# Binding an exposed strand of a xylanase

An exposed β-strand offers a binder backbone hydrogen bonds, but water can satisfy those too. A partner must also fit the surrounding side chains, and at this site on an endo-1,4-beta-xylanase from Alteromonadales, they mix opposite charges with aromatic rings and prolines.

Target sequence: MNSYTNRNTYTYIRALWVAAAFCVTSGSIQAAETFQTSEARFPNTEQGYFTSHYELNNDPNTYLYTTSYTASYIKMSGNSQNVVSGRGWQTGHQWRKVNFSIENYYPDNSSQKSVFALYGWTKSNNTNYDGMAEYYIIDKHNGWYPEHQNDDGKDNGARWLGTKNVDGAKYDYYVSTRTDKPHAYGPGLTTFKQYWAIRDYYNQRDNGEINVGQHFQMWINPQEYKHEKYPYIGNWGYQIFAIELIGGGGSVNLNAWSNN

Starting minibinder, 86 residues: SDNFDFTTLEYVVERNGDEVDADWSLSDDGRTLSIRVSGLDDDDVRDDDQYRVEVNLKNAAGDRLYLGKRAKKDDFGDDGSVDFDL

A model of the two together, with the target as the first chain:
């Protein structure tokens, strides 16, 4: 059955509303929201920035709570196994300059893998480009980045593309392949490229401004490796500043915004 | 600003990446959206099959809320449904 046939029998079922963060009184009250489901995306254009929240195992103790127009508190259960959560824009922009801050990051385990990145998706209907790309601009991490291997079009690791100084630090650039995986453009599984910009470990930062376009220039025209296709710029998916937390839990306050 | 337009509702259920038949219902107060999956007792359905259930719809401002859940057969209620809080 095709999912877009949603005119089936309509039945009301009583249910409990649990968005308690909206129980504040009227007046100039912030539009606080809590996102607790495995996946949520909401482009709150009137009251704040776009929210994107993902966690793997449907754990209700993992959630994003909007603390202001631009800021969030993110609580992450280790039972989720993988969390990608943050705020930003429903539609990405190549030349956006993203201001961010990371505060009160308390991982449950000091050695657990984490990534703080500007994270997003692009998609092409043009067969001369990679059809779909996921990208990471990583300004802070703990032990998680592409494994150094040749990219052979399978889930085998990443190929190094070069290096560039951006925003006061050196970045290393990679491409890798995800095979038969969920994606940001609908149901089903597909194969897509991942593009990585990884800030020098010794110059990681908890706040700053990300010049997005400088990183895309390297992925589109790499120094050391040209693959058959490269990321398409055009059909932008969402673009958020996010934490990805792997295998463990914790909490963090994130803030992200753009003046342009 | 959380008044949703259910004429804009879209939903999909996947079993191991393949779409399966489903329908939807709404609680009397309009705050819980239920997605019910057909065929959970079919012969080729396994207890460890992986489901992804997604819904999306517009609010009055025209913003499209997108929600998703992962599930296995035992995570569905007796009527074959999973719930989303709106």
């Amino acid at each position: 059955m095709n999912s877009y046939t949603n005119r089936n029998t309509y039945t009301y079922i009583r249910a409990l509303w649990v968005a308690a963060a909206f129980c504040v009184t009227s007046g100039s009250i912030q539009a606080a929201e809590t996102f607790q489901t495995s996946e949520a995306r909401f482009p709150n254009t009137e009251q704040g920035y776009f929210t994107s929240h993902y966690e793997l195992n449907n754990d209700p103790n993992t959630y994003l709570y909007t603390t202001s127009y631009t800021a969030s508190y993110i609580k992450m259960s280790g039972n989720s196994q993988n969390v990608v959560s943050g705020r930003g824009w429903q539609t990405g922009h190549q030349w956006r300059k993203v201001n961010f801050s990371i505060e009160n990051y308390y991982p449950d385990n000091s050695s657990q893998k984490s990534v703080f990145a500007l994270y997003g998706w692009t998609k092409s209907n043009n067969t001369n480009y990679d059809g779909m790309a996921e990208y990471y601009i990583i300004d802070k991490h703990n032990g998680w980045y592409p494994e150094h291997q040749n990219d052979d079009g399978k889930d085998n690791g990443a190929r190094w593309l070069g290096t560039k100084n951006v925003d006061g630090a050196k970045y290393d650039y990679y491409v890798s392949t995800r095979t038969d995986k969920p994606h940001a453009y609908g149901p089903g599984l597909t194969t897509f490229k991942q593009y990585w910009a990884i800030r020098d470990y010794y110059n990681q930062r908890d706040n700053g401004e990300i010049n997005v376009g400088q990183h895309f220039q390297m992925w589109i025209n790499p120094q050391e490796y040209k693959h058959e296709k490269y990321p398409y710029i055009g059909n932008w998916g969402y673009q958020i500043f996010a934490i990805e937390l792997i295998g463990g839990g914790g909490s963090v306050n994130l803030n992200a915004w753009s003046n342009n | 600003s959380d008044n949703f337009d259910f004429t804009t509702l879209e939903y999909v259920v996947e079993r191991n990446g393949d779409e399966v038949d489903a329908d939807w219902s709404l609680s009397d107060d309009g705050r819980t959206l239920s997605i019910r999956v057909s065929g959970l007792d079919d012969d080729d359905v396994r207890d460890d099959d992986q489901y992804r259930v997604e819904v999306n719809l517009k609010n009055a401002a025209g913003d499209r809320l997108y929600l998703g859940k992962r599930a296995k057969k035992d995570d569905f209620g007796d009527d074959g449904s999973v719930d989303f809080d709106l």

In the starting model, the binder's fifth strand pairs with the target, its Tyr66 and Gly68 making backbone hydrogen bonds along the stretch from target Thr37 to Arg41. Each design below makes one binder mutation in the parent, meaning the best design so far. All structures and effects on binding are computed predictions, not measurements.

## Design 1: Glu10 to Gln

The prediction is that Glu10 to Gln greatly weakens binding. Glu10, in the binder's first strand, has no steady contact with the target, yet with its neutral counterpart the binder cannot be placed reliably. The contacts do not explain this, and the starting design remains the parent.

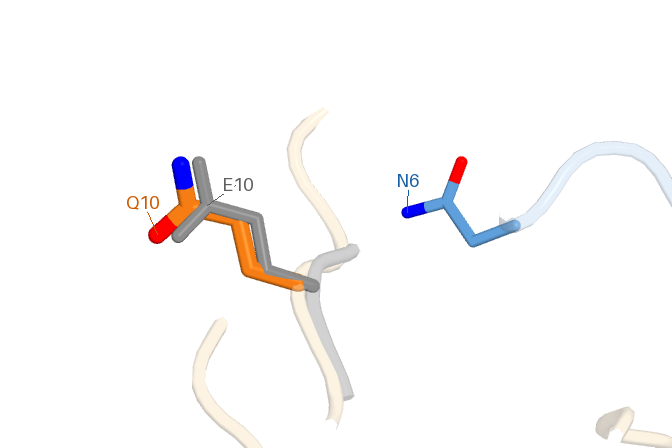
Glu10 to Gln on the parent's pose near target Asn6, with the old side chain gray, the new one orange and target residues blue. The close-ups each come from a single predicted structure, whose polar contacts are dashed; the text goes by what most predictions agree on, which may be fewer bonds.

## Design 2: Asp23 to Phe

Introduced into the binder's second strand, Asp23 to Phe gives a much lower predicted affinity. The aspartate makes no lasting target contact, and with a bulky hydrophobic ring in its place no convincing complex emerges. No lost side-chain contact accounts for the drop, and Asp23 stays.

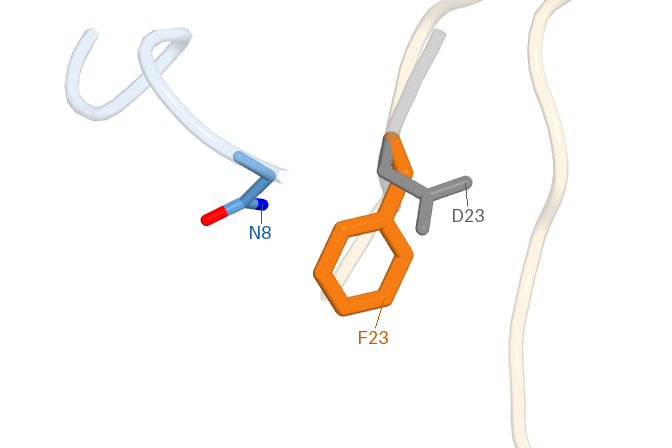
Asp23 to Phe, overlaid on the parent's pose near target Asn8.

## Design 3: Asp29 to Gln

Asp29 to Gln is strongly unfavorable for modelled binding. This binder loop residue does not engage the target, but glutamine leaves the binder's position uncertain. Aspartate often stabilizes turns by hydrogen bonding to nearby backbone, so the cause may lie within the binder. The mutation is dropped.

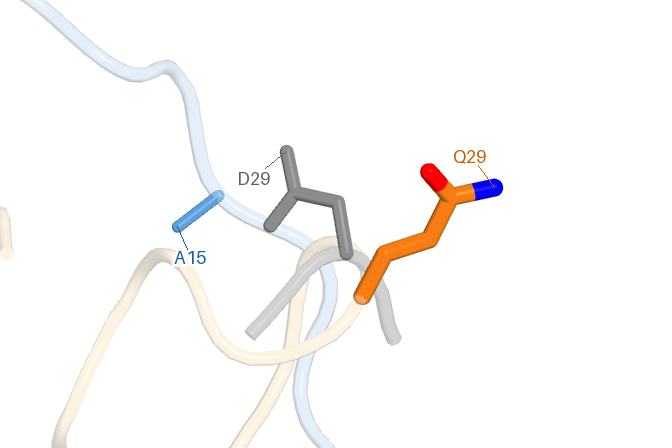
Asp29 to Gln, overlaid on the parent's pose near target Ala15.

## Design 4: Arg70 to Val

Arg70 to Val is expected to weaken binding sharply. From the binder's fifth strand, arginine reaches out to lie against target Tyr54 and Leu56. With valine there is no trustworthy bound arrangement, perhaps because its short, branched side chain can neither reach as far nor form hydrogen bonds. The parent is unchanged.

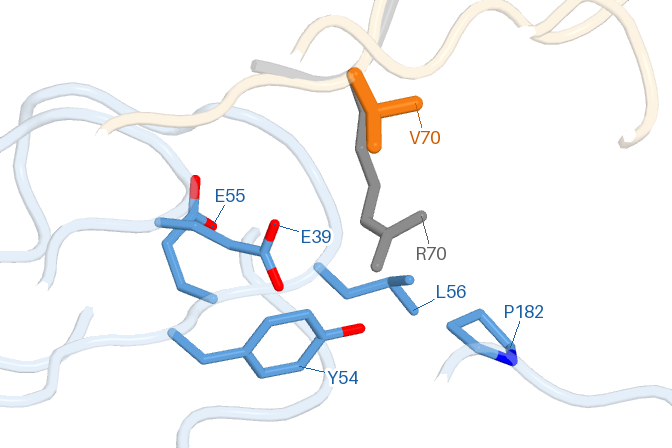
Arg70 to Val on the parent's pose, with target Glu39, Tyr54, Glu55, Leu56 and Pro182.

## Design 5: Ser25 to Tyr

With Ser25 to Tyr in the binder, computed affinity is badly compromised. The second-strand serine only grazes target Tyr12, and the tyrosine variant has no well-defined placement. A large ring may crowd a spot that accommodates a small hydroxyl group. Ser25 stays.

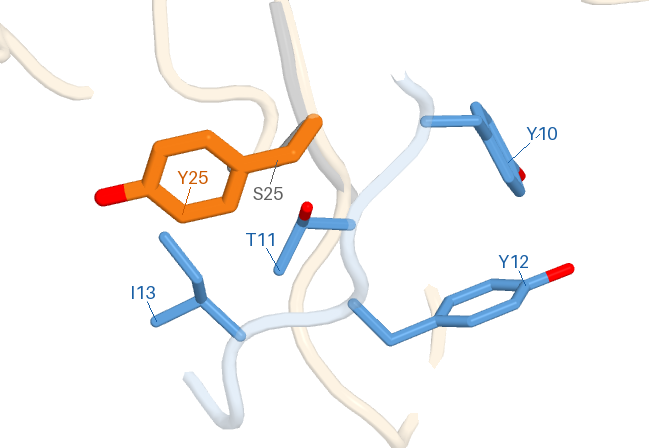
Ser25 to Tyr on the parent's pose, beside target Tyr10, Thr11, Tyr12 and Ile13.

## Design 6: Glu14 to Thr

Glu14 to Thr is favorable for predicted binding. In the binder's first strand, glutamate rests on target Pro187 and hydrogen bonds to the backbone of target Gly188, whereas threonine just brushes that glycine. The binder shifts, and its Gly68 loses backbone hydrogen bonds to target Thr37 and Ser38.

These losses do not explain a gain. Threonine suits β-strands and spares the cost of drawing a charge out of water, either of which might help. This design becomes the parent.

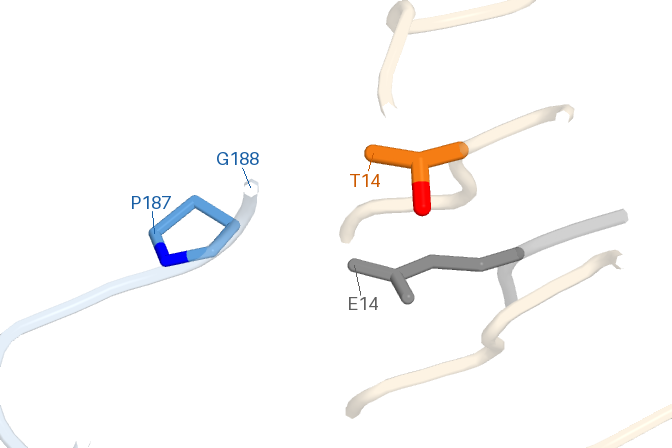
Glu14 to Thr beside target Pro187 and Gly188.

## Design 7: Asp85 to Lys

The expectation is that Asp85 to Lys severely weakens binding. Asp85, in the binder's sixth strand, lightly touches target Tyr10, Thr11 and Tyr12. Reversing its charge leaves no dependable model of the complex, a larger effect than such faint contacts explain. The parent keeps Asp85.

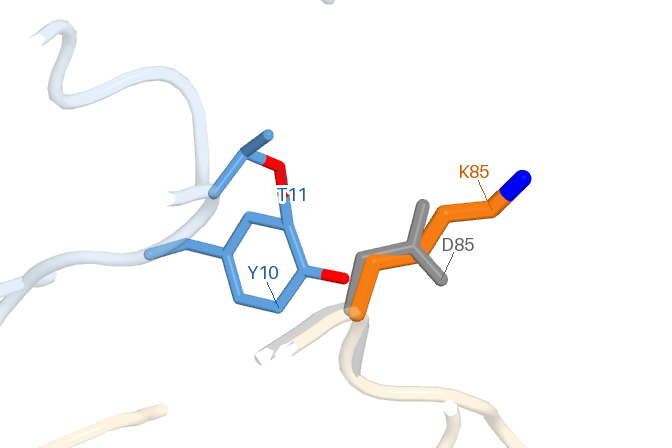
Asp85 to Lys on the parent's pose, near target Tyr10 and Thr11.

## Design 8: Arg52 to Tyr

Placed in the binder's fourth strand, Arg52 to Tyr gives a far poorer modelled affinity. Arginine forms a salt bridge with target Glu39, and with tyrosine the binder's location becomes unclear. A neutral ring cannot replace that charge pairing, which is the likely reason. Arg52 is retained.

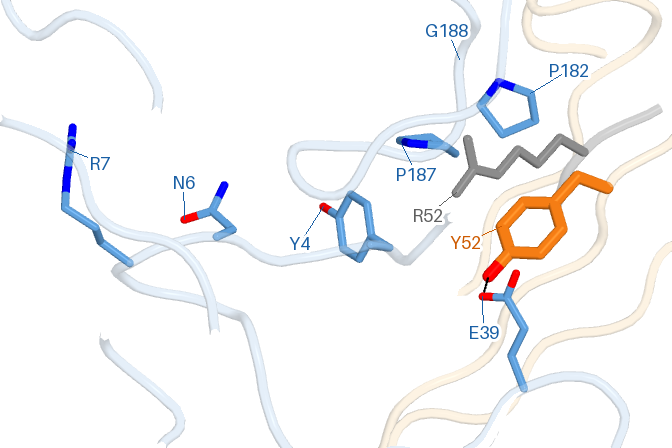
Arg52 to Tyr among target residues including Glu39, Pro182, Pro187 and Gly188.

## Design 9: Arg70 to His

Arg70 to His is computed to favor binding. In the current parent, Arg70 forms a salt bridge with target Glu39, leans on target Tyr54 and hydrogen bonds through its backbone to target Asn58. Histidine nestles against target Ser38, Glu39 and Tyr54. It hydrogen bonds to target Glu39 and the backbone of target Glu55 and Leu56, while its own backbone bonds to target Ser38.

As the binder shifts, its Tyr66 settles against target Glu39 and its Gly68 regains backbone pairing with target Ser38. A compact ring that can both donate and accept hydrogen bonds seems to suit this partly polar niche. His70 joins Thr14 in the new parent.

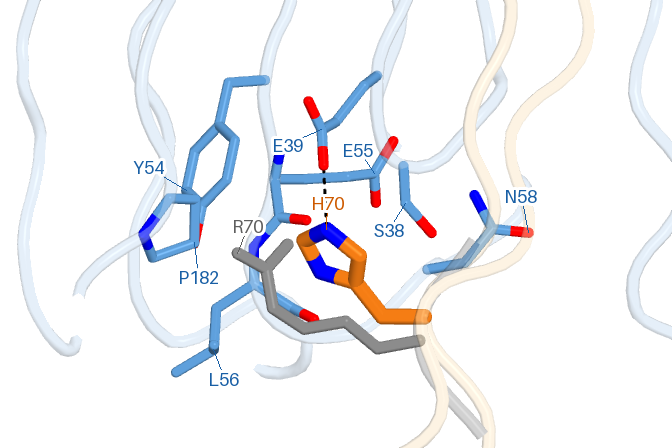
Arg70 to His with target Ser38, Glu39, Tyr54, Glu55, Leu56, Asn58 and Pro182.

## Design 10: Asp79 to Ser

Asp79 to Ser is predicted to leave binding about the same. Neither residue makes a steady target contact from this binder loop, although the pose moves. The charge appears dispensable, but removing it offers no clear advantage, so the parent stands.

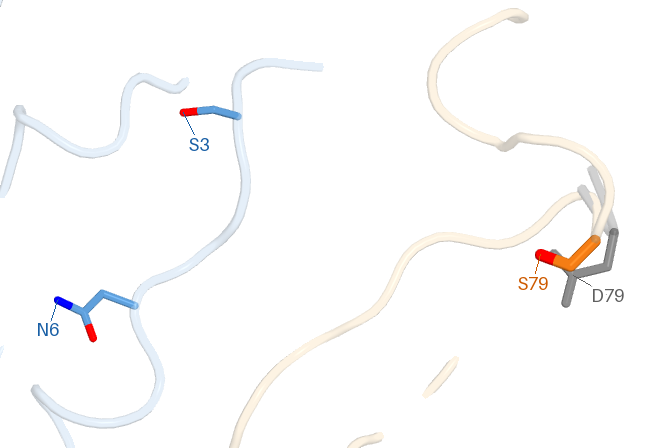
Asp79 to Ser, with target Ser3 and Asn6.

## Design 11: His70 to Asn

Introduced into the parent, His70 to Asn gives a greatly reduced predicted affinity. Histidine links target Ser38 and Glu39 with the segment from target Tyr54 to Leu56, while the asparagine variant cannot be positioned with confidence. Its amide can hydrogen bond but may offer too little surface for packing. His70 stays.

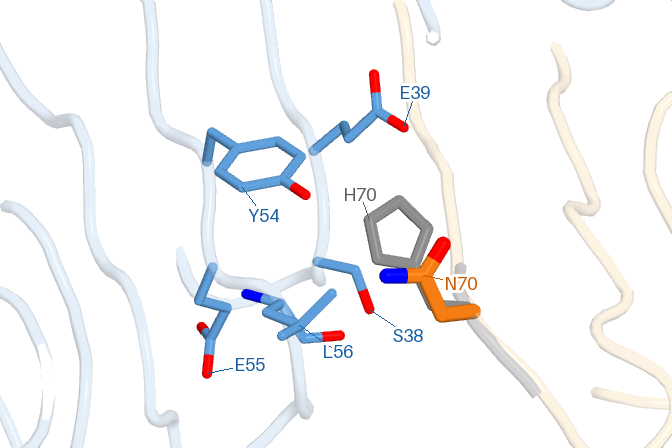
His70 to Asn on the parent's pose, with target Ser38, Glu39, Tyr54, Glu55 and Leu56.

## Design 12: Gly17 to Lys

Gly17 to Lys is unfavorable for computed binding. The binder's loop glycine skims target Gly188 and Leu189, and lysine presses against that leucine. In the shifted pose, binder Arg52 meets target Pro182 and binder Gly68 bonds to target Thr37. However, binder Ala61, Asp63 and Tyr66 lose their packing against target Glu46, Asn44 and Ala40, respectively. The new contacts apparently fail to compensate, and the parent keeps glycine.

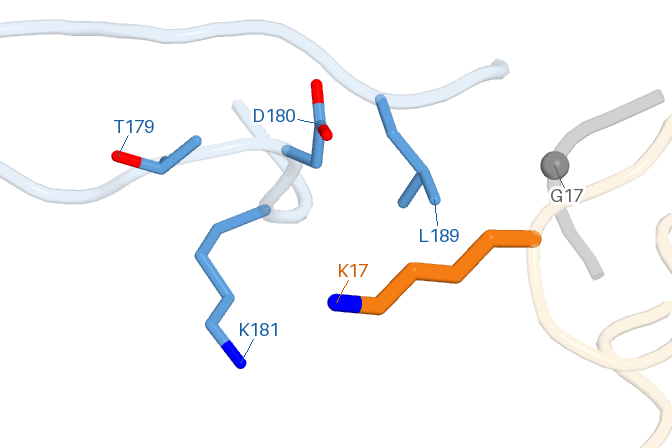
Gly17 to Lys near target Thr179, Asp180, Lys181 and Leu189.

## Design 13: Gly17 to Ala

The prediction is that Gly17 to Ala weakens binding. Alanine also turns a glancing touch into packing against target Leu189, and the binder shifts and loses the same contacts as with lysine. Since even a methyl group does this, the loop may depend on glycine's small size or backbone freedom. Gly17 stays.

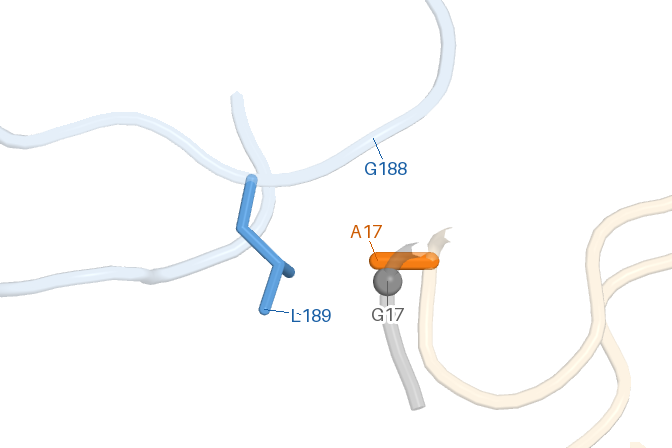
Gly17 to Ala beside target Gly188 and Leu189.

## Design 14: Asn16 to Ile

In the same binder loop, Asn16 to Ile leaves modelled affinity roughly conserved. Asparagine has no regular target partner, and isoleucine only just reaches target Leu189. The binder moves, bringing its Thr14 against target Pro187. Meanwhile its Ala61 leaves target Glu46, and its Asp63 loses contact with target Asn44 and a hydrogen bond to the backbone of target Thr45. Gains and losses may balance, and the mutation is not carried forward.

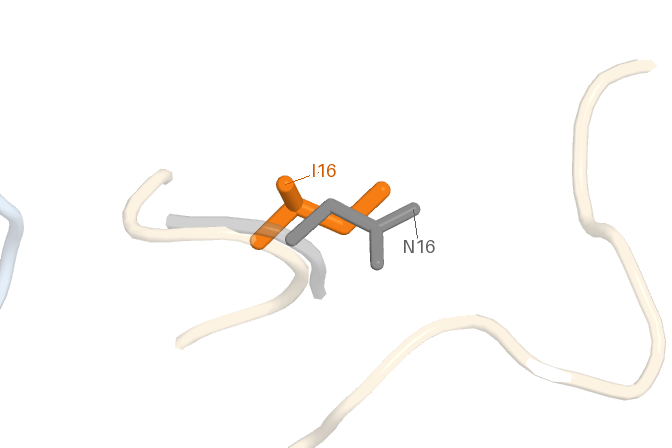
Asn16 to Ile, with no target residue close enough to be drawn.

## Design 15: Phe84 to Val

Phe84 to Val is highly unfavorable for predicted binding. Phenylalanine, in the binder's sixth strand, brushes target Thr37, while valine has no steady target contact. The pose shifts, adding a backbone hydrogen bond from binder Gly68 to target Thr37 but shedding the same packing as the Gly17 variants. That hardly explains the larger penalty, so the ring may also support the binder's fold. Phe84 is retained.

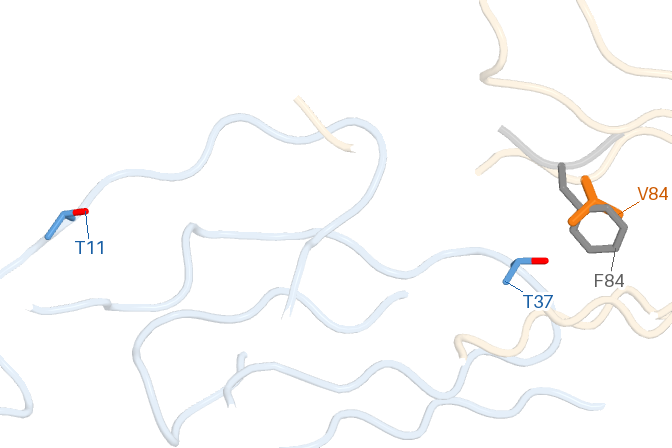
Phe84 to Val near target Thr11 and Thr37.

## Design 16: His70 to Lys

His70 to Lys is expected to weaken binding greatly. Histidine's network gives way to a hydrogen bond from the lysine backbone to target Asn58. The binder shifts, and its Tyr66 loses a hydrogen bond to target Glu39 and packing against target Ala40. Binder Arg52 does move away from the like charge of target Arg41, but a flexible amine seems a poor substitute for the ring. The parent keeps His70.

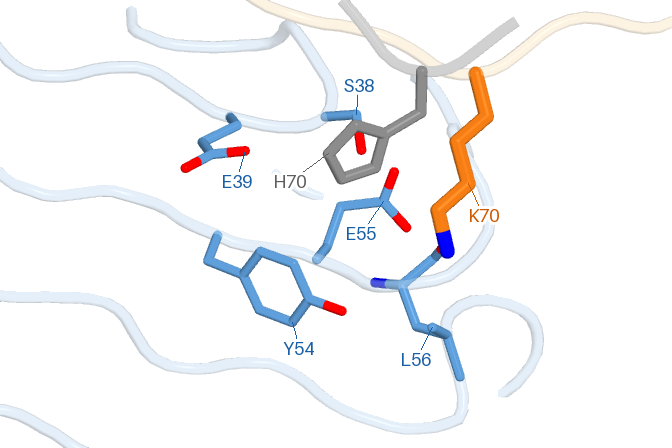
His70 to Lys with target Ser38, Glu39, Tyr54, Glu55 and Leu56.

## The final design and what the target asks for

The best design overall is design 9, which carries Glu14 to Thr and Arg70 to His. Its interface is modelled with confidence, and its predicted binding is far better than that of the start.

Final sequence: SDNFDFTTLEYVVTRNGDEVDADWSLSDDGRTLSIRVSGLDDDDVRDDDQYRVEVNLKNAAGDRLYLGKHAKKDDFGDDGSVDFDL

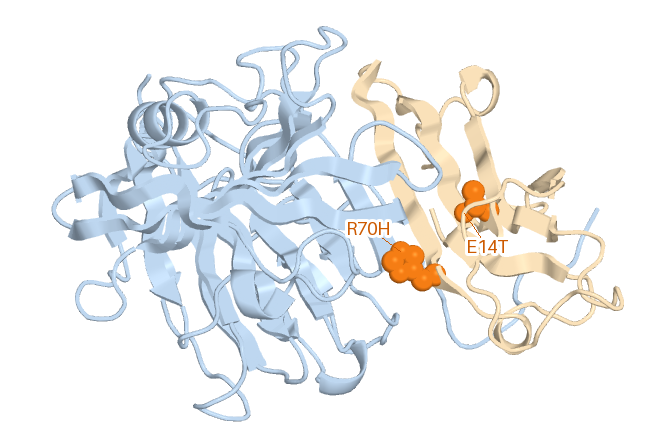
The final complex, with the target pale blue, the binder pale orange and the mutated side chains Thr14 and His70 as orange spheres.

The predictions favor a binder built around strand pairing, with the backbone of its Tyr66 bonded to target Arg41 and that of its Gly68 to target Ser38 and Glu39. Hydrophobic binder residues add packing: Leu65 on target Phe42, Leu67 on target Ala40 and Val12 on target Pro187. Binder Asp63 hydrogen bonds to target Thr45, and binder Ala61 rests on target Glu46. None of these positions is varied here, so their roles come from the modelled structure alone.

Around target Glu39, the predictions favor a positive partner at binder position 52 and a compact, hydrogen-bonding ring at position 70, where histidine outranks arginine, and valine, asparagine and lysine fare far worse. Near the target loop from Pro187 to Leu189, they prefer threonine to glutamate at binder position 14 and glycine at 17, while positions 16 and 79 tolerate the mutations tried.

They disfavor a bulky ring at binder position 25, shrinking Phe84 and reversing the charge of Asp85. They also favor keeping binder Glu10, Asp23 and Asp29, which shows that a residue with no steady target contact is not necessarily free to change.